# Recognition of a DUF1492 domain-containing protein by a nanobody

The target is a DUF1492 domain-containing protein, or possibly one domain of it.

Target sequence: MRPKDYLSQVRHIDNEIDSKIKLLEDLRARAMSIGSLEVKDKVQSSGGLDFSDWMDRYVDLQKEVTDKVDELIDLKQRIISQIDRMENPLYRLILVSRYLRDMRLGEIAARYNYNYGYIKNAHGNALLEFKEKNPEVFHD

Starting nanobody: EVQLVESGGGLVQAGGSLRLFCAASGFTVSDADMAWLRQAPGKRREWVALIYDSGSAYYADSVKDRFTISRDNAKNTVSLQMNSLKPEDTAIYFCARDDDDDTELWGQGTQVTVSS

Co-folded model of the target and the binder:
Amino acid sequence: MRPKDYLSQVRHIDNEIDSKIKLLEDLRARAMSIGSLEVKDKVQSSGGLDFSDWMDRYVDLQKEVTDKVDELIDLKQRIISQIDRMENPLYRLILVSRYLRDMRLGEIAARYNYNYGYIKNAHGNALLEFKEKNPEVFHD
Amino acid sequence: EVQLVESGGGLVQAGGSLRLFCAASGFTVSDADMAWLRQAPGKRREWVALIYDSGSAYYADSVKDRFTISRDNAKNTVSLQMNSLKPEDTAIYFCARDDDDDTELWGQGTQVTVSS
């Protein structure tokens, strides 16, 4: 596994959480819409089992989100500790900015007044130091 | 399969303007990060401008406020508008599909020569 692939797990888990949260919001909005119409469509409402099944799925999805948030927090804390092992302060800044703050290298260069080519090269060297300082992660 | 072809280079007087074009095939430019780089004789290749798939653009300090990178999605092209040209801008200009890790260059480039 490349250092970039390991560090990119933060964004992947974060995206999965965002997707599940959006689904929860959609499900909650549909339940509220059904509740507000319930007086008018009482005869058309045939499934207490459908609402109970919906609630079970909603609770299960909430649990999935909670578990994924815990996973993300643990991963970020581990990555912060792993970055802190590195000696070069610019390399630490680049990896925190790129992988924990989701900044693109062009944005990092502009924000901190660096040449983009310089930051691009420094990012490659930062990944090499990250791997060197964290050999237990990159065996195989 | 993937191709980038640069064009629009030429000879121009200092203070003049020139527009470079990069025609892409095999992929959609609006889904990619695209860049312009340049190489002057006897010097290292340097990046000039970058446009991310989001549309955010970034420039080297030496060309900031003079050059503008843009896309034409209908023609599947990337362009570089170069204003207030200086002799120091004389170089071969390359279009590239950029990745934060890698840069892919696809051609011989297009020569820009700025006379004083």

The site is largely helical and rich in basic residues, including the target's Lys4, Arg98, Lys120 and, on a loop, Arg104. Beside these lie its Leu105, Gly106, Glu107, Ala110 and Tyr116. The nanobody initially presents CDR2 to the stretch around Gly106 and an acidic CDR3 to the basic side chains.

All structures and binding outcomes here are computed, not measured. Residues are numbered sequentially along each chain, not by an antibody scheme. Every mutation is in the nanobody, and each mutant is made from and compared with the reference, the best design so far.

Mutant 1. Due to p.Tyr52Glu, the predicted interaction is severely undermined. In CDR2, Tyr52 rests against the target's Arg104 and Gly106 and hydrogen-bonds to the backbone of Leu105 and Gly106. With glutamate, no reliable binding mode emerges. A charge complementary to arginine apparently cannot replace the ring and its hydroxyl.

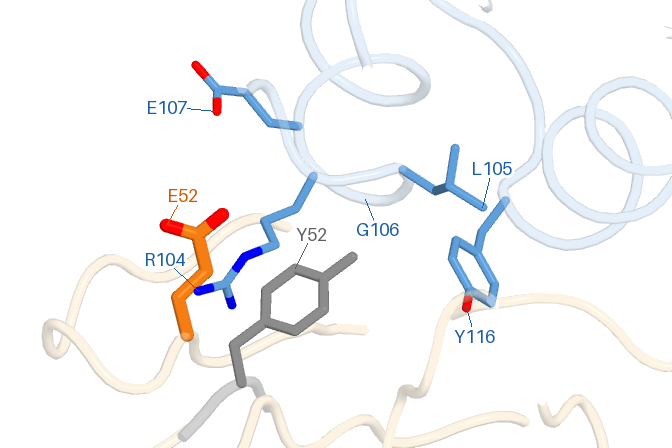
p.Tyr52Glu beside target Arg104, Leu105 and Gly106, with the old side chain gray, the new one orange and target residues blue. Here and below, any dashes link polar atoms that lie close in one sampled model; some don't hold up in repeat predictions, and the text doesn't count them.

Mutant 2. Once p.Thr103Tyr is in the sequence, affinity is expected to be higher. This CDR3 position exchanges a hydrogen bond to the target's Lys120 for packing against it, plausibly because a broad ring suits lysine's hydrocarbon stem. Elsewhere, the nanobody's Asp53 and Asp100 gain salt bridges to target Arg104 and Arg11, respectively, while its Asp98 and Asp99 lose their bonds to Lys120. This mutant becomes the reference.

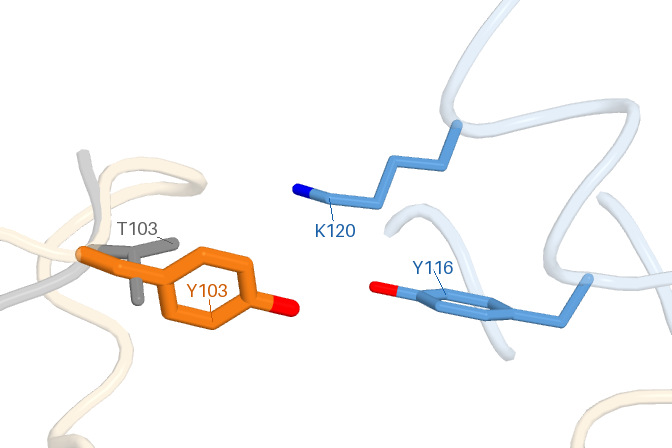
p.Thr103Tyr with target Tyr116 and Lys120.

Mutant 3. Should p.Tyr52Glu and p.Asp53Pro be made, predicted recognition deteriorates sharply. Glu52 forms a salt bridge with the target's Arg104, but the tyrosine's packing and hydrogen bonds to the backbone disappear. Pro53 only grazes Arg104, with which aspartate had paired. The effect of proline is not isolated, since Glu52 is damaging even alone.

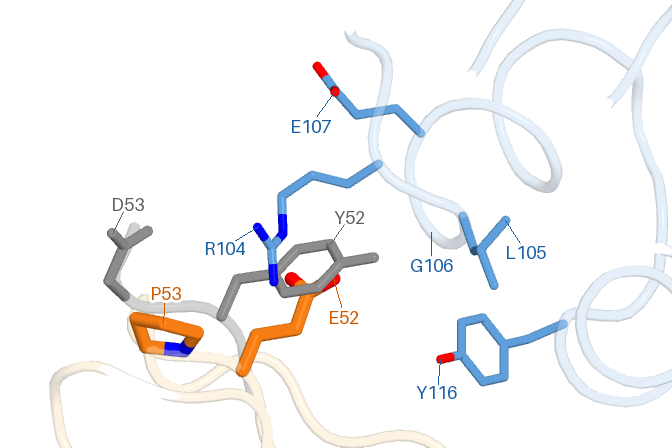
p.Tyr52Glu and p.Asp53Pro with target Arg104, Leu105 and Gly106.

Mutant 4. Due to p.Tyr58Gln, the modelled interaction is greatly weakened. In the reference, Tyr58 of CDR2 lies against the target's Gly106 and Tyr116, whereas the mutant cannot be placed with confidence. Glycine leaves the backbone exposed, and a flat ring probably covers it better than a flexible amide.

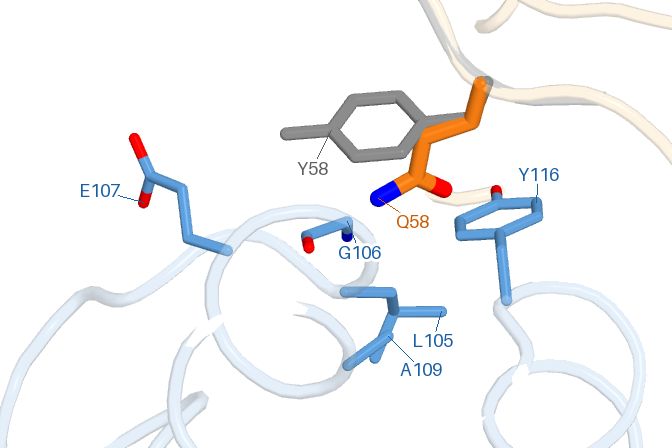
p.Tyr58Gln with target Gly106, Glu107 and Tyr116.

Mutant 5. With p.Ser54Ile and p.Tyr58Pro in the sequence, expected affinity is much lower. Ser54 makes only glancing contact with the target's Arg104, while Tyr58 covers Gly106 and Tyr116. No dependable complex is obtained. Proline removes the ring and restricts the backbone, which may suffice as an explanation, although isoleucine could contribute.

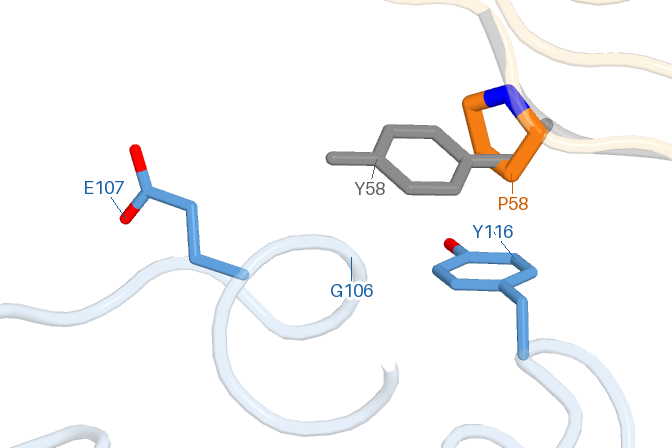
p.Tyr58Pro with target Gly106, Glu107 and Tyr116.

Mutant 6. Should p.Leu50Met and p.Tyr103Asp be made, recognition is predicted to deteriorate markedly. Leu50 of CDR2 normally meets the target's Tyr116, and Tyr103 meets Lys120. The mutant has no convincing bound position. Methionine is more flexible than leucine and aspartate offers little packing surface, so either could be responsible.

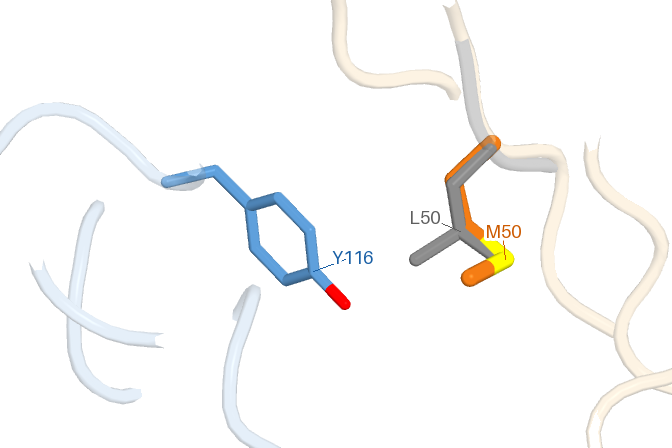
p.Leu50Met with target Tyr116.

Mutant 7. Due to p.Asp100Glu and p.Asp101Glu, the computed interaction is reinforced. Position 100 keeps its salt bridge to the target's Arg98 and trades one with Arg11 for one with Lys4. It also gains packing on Arg98 and Leu105, and its backbone hydrogen bond shifts from Lys4 to Lys120. Position 101 leaves Arg98, Leu105 and His123 to pair with Arg2 and lie against Lys4. The nanobody's Asp98 regains its salt bridge to Lys120. Longer side chains may let these CDR3 acids reach their partners more easily, though their separate contributions are unknown. Both mutations enter the reference.

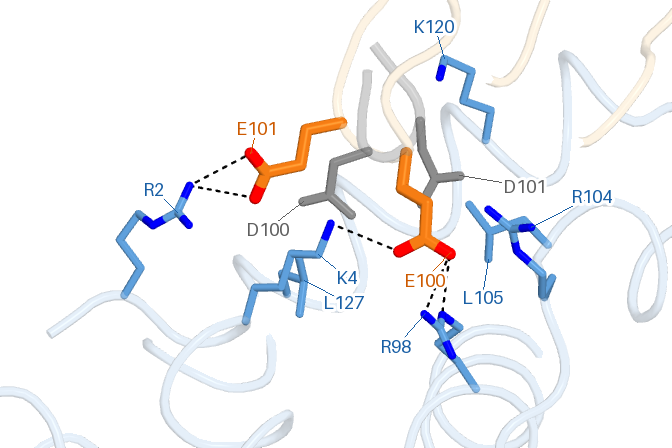
p.Asp100Glu and p.Asp101Glu with target Arg2, Lys4, Arg98 and Leu105.

Mutant 8. Once p.Tyr52Lys is present, predicted affinity is far lower. The tyrosine's contacts with target Arg104 and Gly106 give way to an uncertain binding mode. Lysine may be repelled by Arg104, but glutamate also fares badly here, so loss of the phenolic side chain is the likelier common cause.

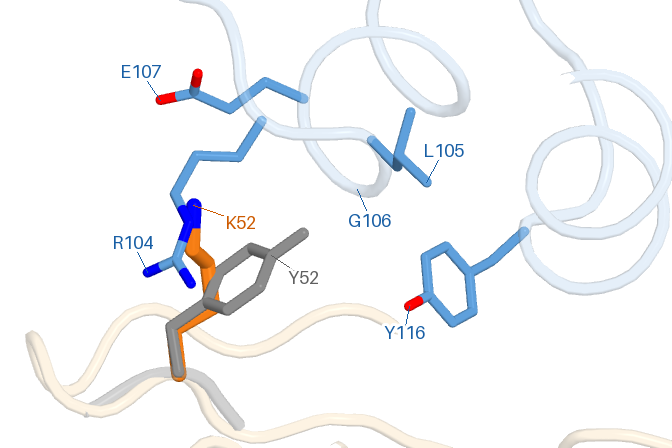
p.Tyr52Lys with target Arg104, Gly106 and Glu107.

Mutant 9. Should p.Tyr103Leu be made, modelled recognition declines steeply. Tyrosine leans on the target's Lys120, whereas leucine keeps no lasting target contact. The nanobody's Glu100 also loses its backbone hydrogen bond to Lys120, while gaining a salt bridge to Arg104. Hydrophobicity alone seems insufficient, as leucine has neither tyrosine's reach nor the hydrogen-bonding group of the original threonine.

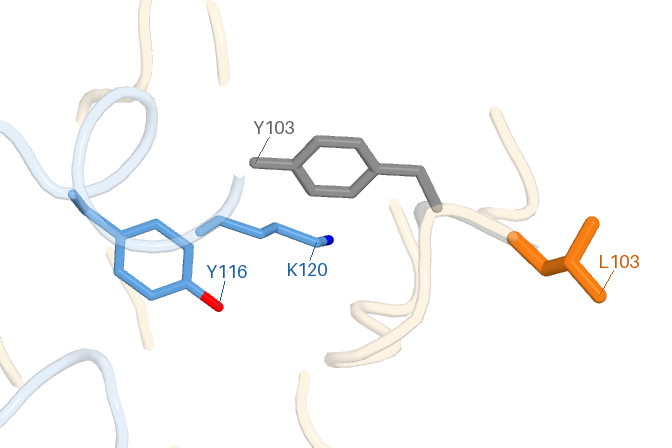
p.Tyr103Leu with target Tyr116 and Lys120.

Mutant 10. Due to p.Tyr58Phe and p.Asp99Ser, the predicted interaction is strengthened. Phe58 covers the target's Gly106, Glu107 and Ala110 just as tyrosine does, and Ser99 preserves a backbone hydrogen bond to Lys120, although the nanobody's Glu100 loses its own. The hydroxyl at 58 and the charge at 99 thus appear dispensable, but the contacts do not explain the gain or assign it to either mutation. Both are carried into the reference.

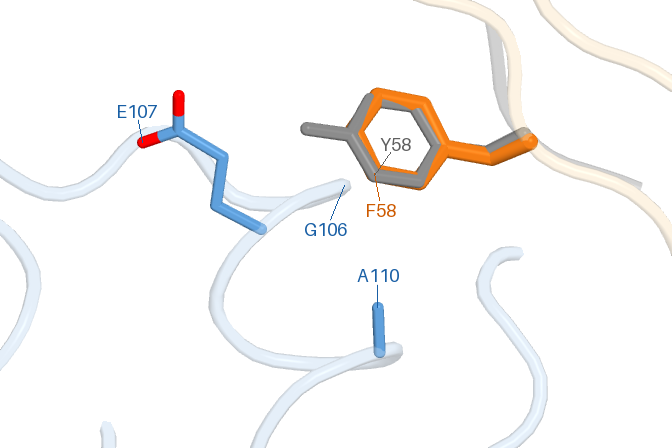
p.Tyr58Phe with target Gly106, Glu107 and Ala110.

Mutant 11. Once p.Asp33Glu and p.Tyr52Ser are introduced, affinity is expected to be much lower. In the reference, Asp33 of CDR1 forms a salt bridge with the target's Arg104, against which Tyr52 also rests. The mutant yields no trustworthy pose. Serine is probably too short to stand in for tyrosine, and the effect of Glu33 cannot be separated.

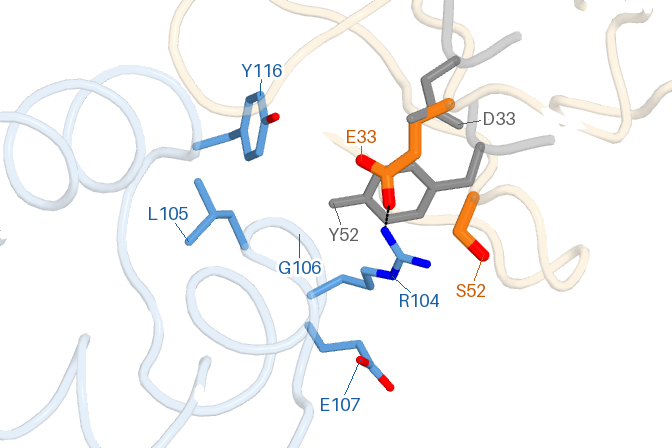
p.Asp33Glu and p.Tyr52Ser with target Arg104 and Gly106.

Mutant 12. Should p.Leu50Tyr and p.Glu100Leu be made, computed recognition deteriorates greatly, and the placement becomes unreliable. A bulkier residue at 50 may crowd the target's Tyr116, which Leu50 contacts. Leucine at 100 cannot reproduce glutamate's salt bridges to target Lys4 and Arg98. Either change could account for the result.

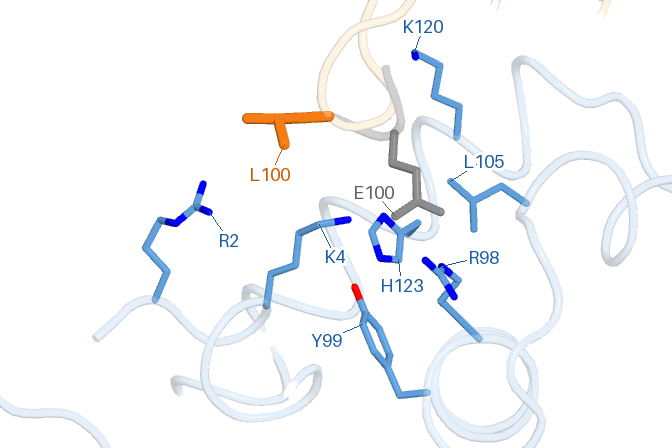
p.Glu100Leu with target Lys4, Arg98 and Leu105.

Mutant 13. Due to p.Glu100Phe and p.Asp102Gln, the modelled interaction is badly undermined. Phe100 lies against the target's Ser8, Arg11, Arg98 and Tyr99 and makes a backbone hydrogen bond to Lys4, but the salt bridges to Lys4 and Arg98 are gone. Gln102 merely brushes target Arg2 and Lys4, losing the backbone hydrogen bond that aspartate made to Lys120. The new packing apparently cannot offset the removal of both acids from this basic patch.

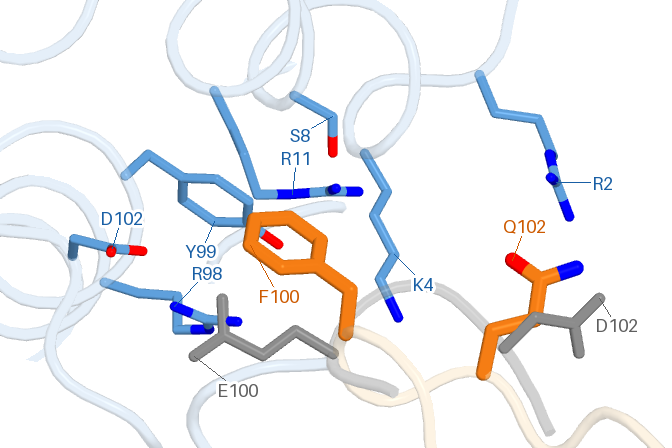
p.Glu100Phe and p.Asp102Gln with target Arg2, Lys4, Arg11 and Arg98.

Mutant 14. With p.Tyr52Phe in the sequence, predicted affinity is lower. The ring still meets the target's Arg104 and Gly106, and now Glu107, but the hydrogen bond to the Gly106 backbone is lost. The decline is milder than with glutamate or lysine, suggesting that the ring and the hydroxyl each contribute.

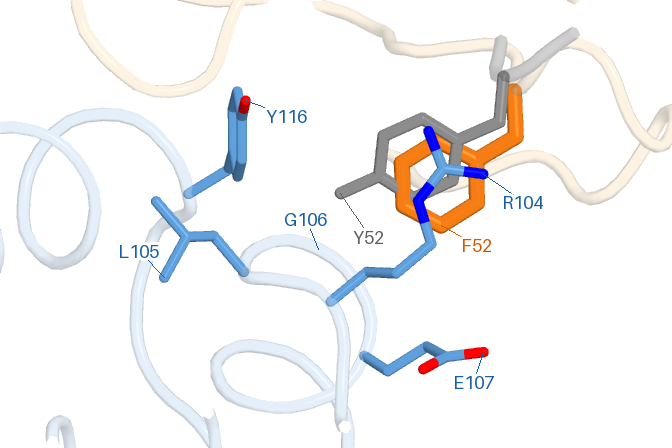
p.Tyr52Phe with target Arg104, Gly106 and Glu107.

Mutant 15. Should p.Leu50Arg and p.Phe58Tyr be made, recognition is expected to deteriorate severely. Leu50 contacts the target's Tyr116 and Phe58 covers Gly106, Glu107 and Ala110, but the mutant has no well-defined pose. Earlier references accommodate Tyr58, so suspicion falls mainly on arginine, which brings a long, positive side chain to a nonpolar contact on a basic surface.

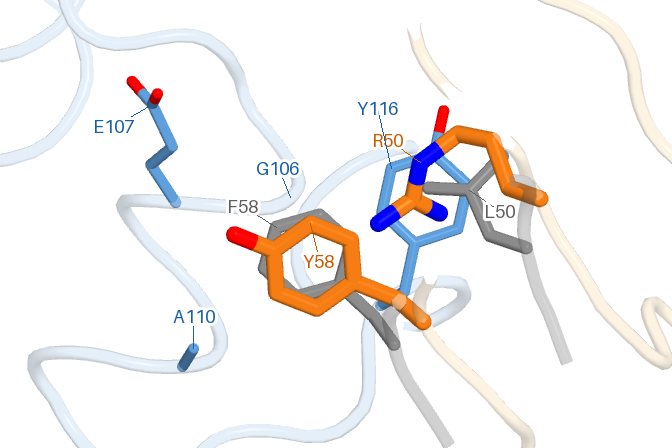
p.Leu50Arg and p.Phe58Tyr with target Gly106, Ala110 and Tyr116.

The best design overall is mutant 10, carrying p.Tyr58Phe, p.Asp99Ser, p.Asp100Glu, p.Asp101Glu and p.Thr103Tyr. It is predicted to bind far better than the starting nanobody, through a confidently modelled interface.

Final nanobody: EVQLVESGGGLVQAGGSLRLFCAASGFTVSDADMAWLRQAPGKRREWVALIYDSGSAFYADSVKDRFTISRDNAKNTVSLQMNSLKPEDTAIYFCARDSEEDYELWGQGTQVTVSS

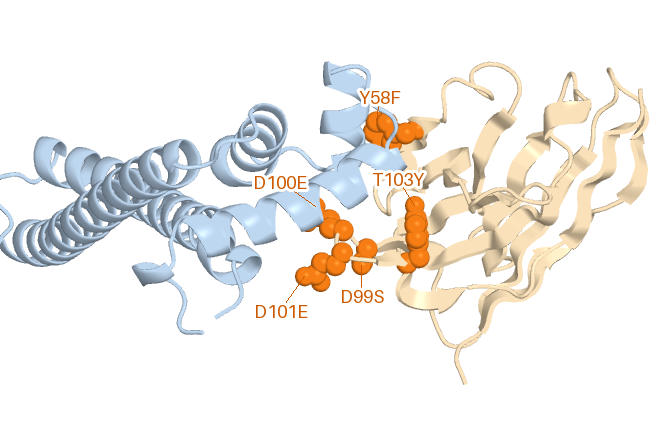
The whole final complex, with the target pale blue, the nanobody pale orange and side chains that differ from the start as orange spheres.

The predictions favor a binder that combines aromatic packing with well-placed acids. In CDR2, they favor tyrosine at 52, supplying a ring against the target's Arg104 and a hydrogen bond to its Gly106 backbone, and an aromatic residue at 58 over Gly106, Glu107 and Ala110. The binder's Leu50 and framework Trp47 meet the target's Tyr116, while its Asp33 and Asp53 pair with Arg104.

In CDR3, the favored arrangement has glutamates at 100 and 101 facing the target's Arg2, Lys4 and Arg98. The target's Lys120 receives a salt bridge from Asp98, packing from Tyr103 and backbone hydrogen bonds from positions 99 and 102, with serine sufficient at 99.

The models argue against replacing Tyr52, removing the ring at 58 or putting leucine at 103. They also disfavor replacing Leu50 or making position 100 hydrophobic, although that evidence comes only from double mutants.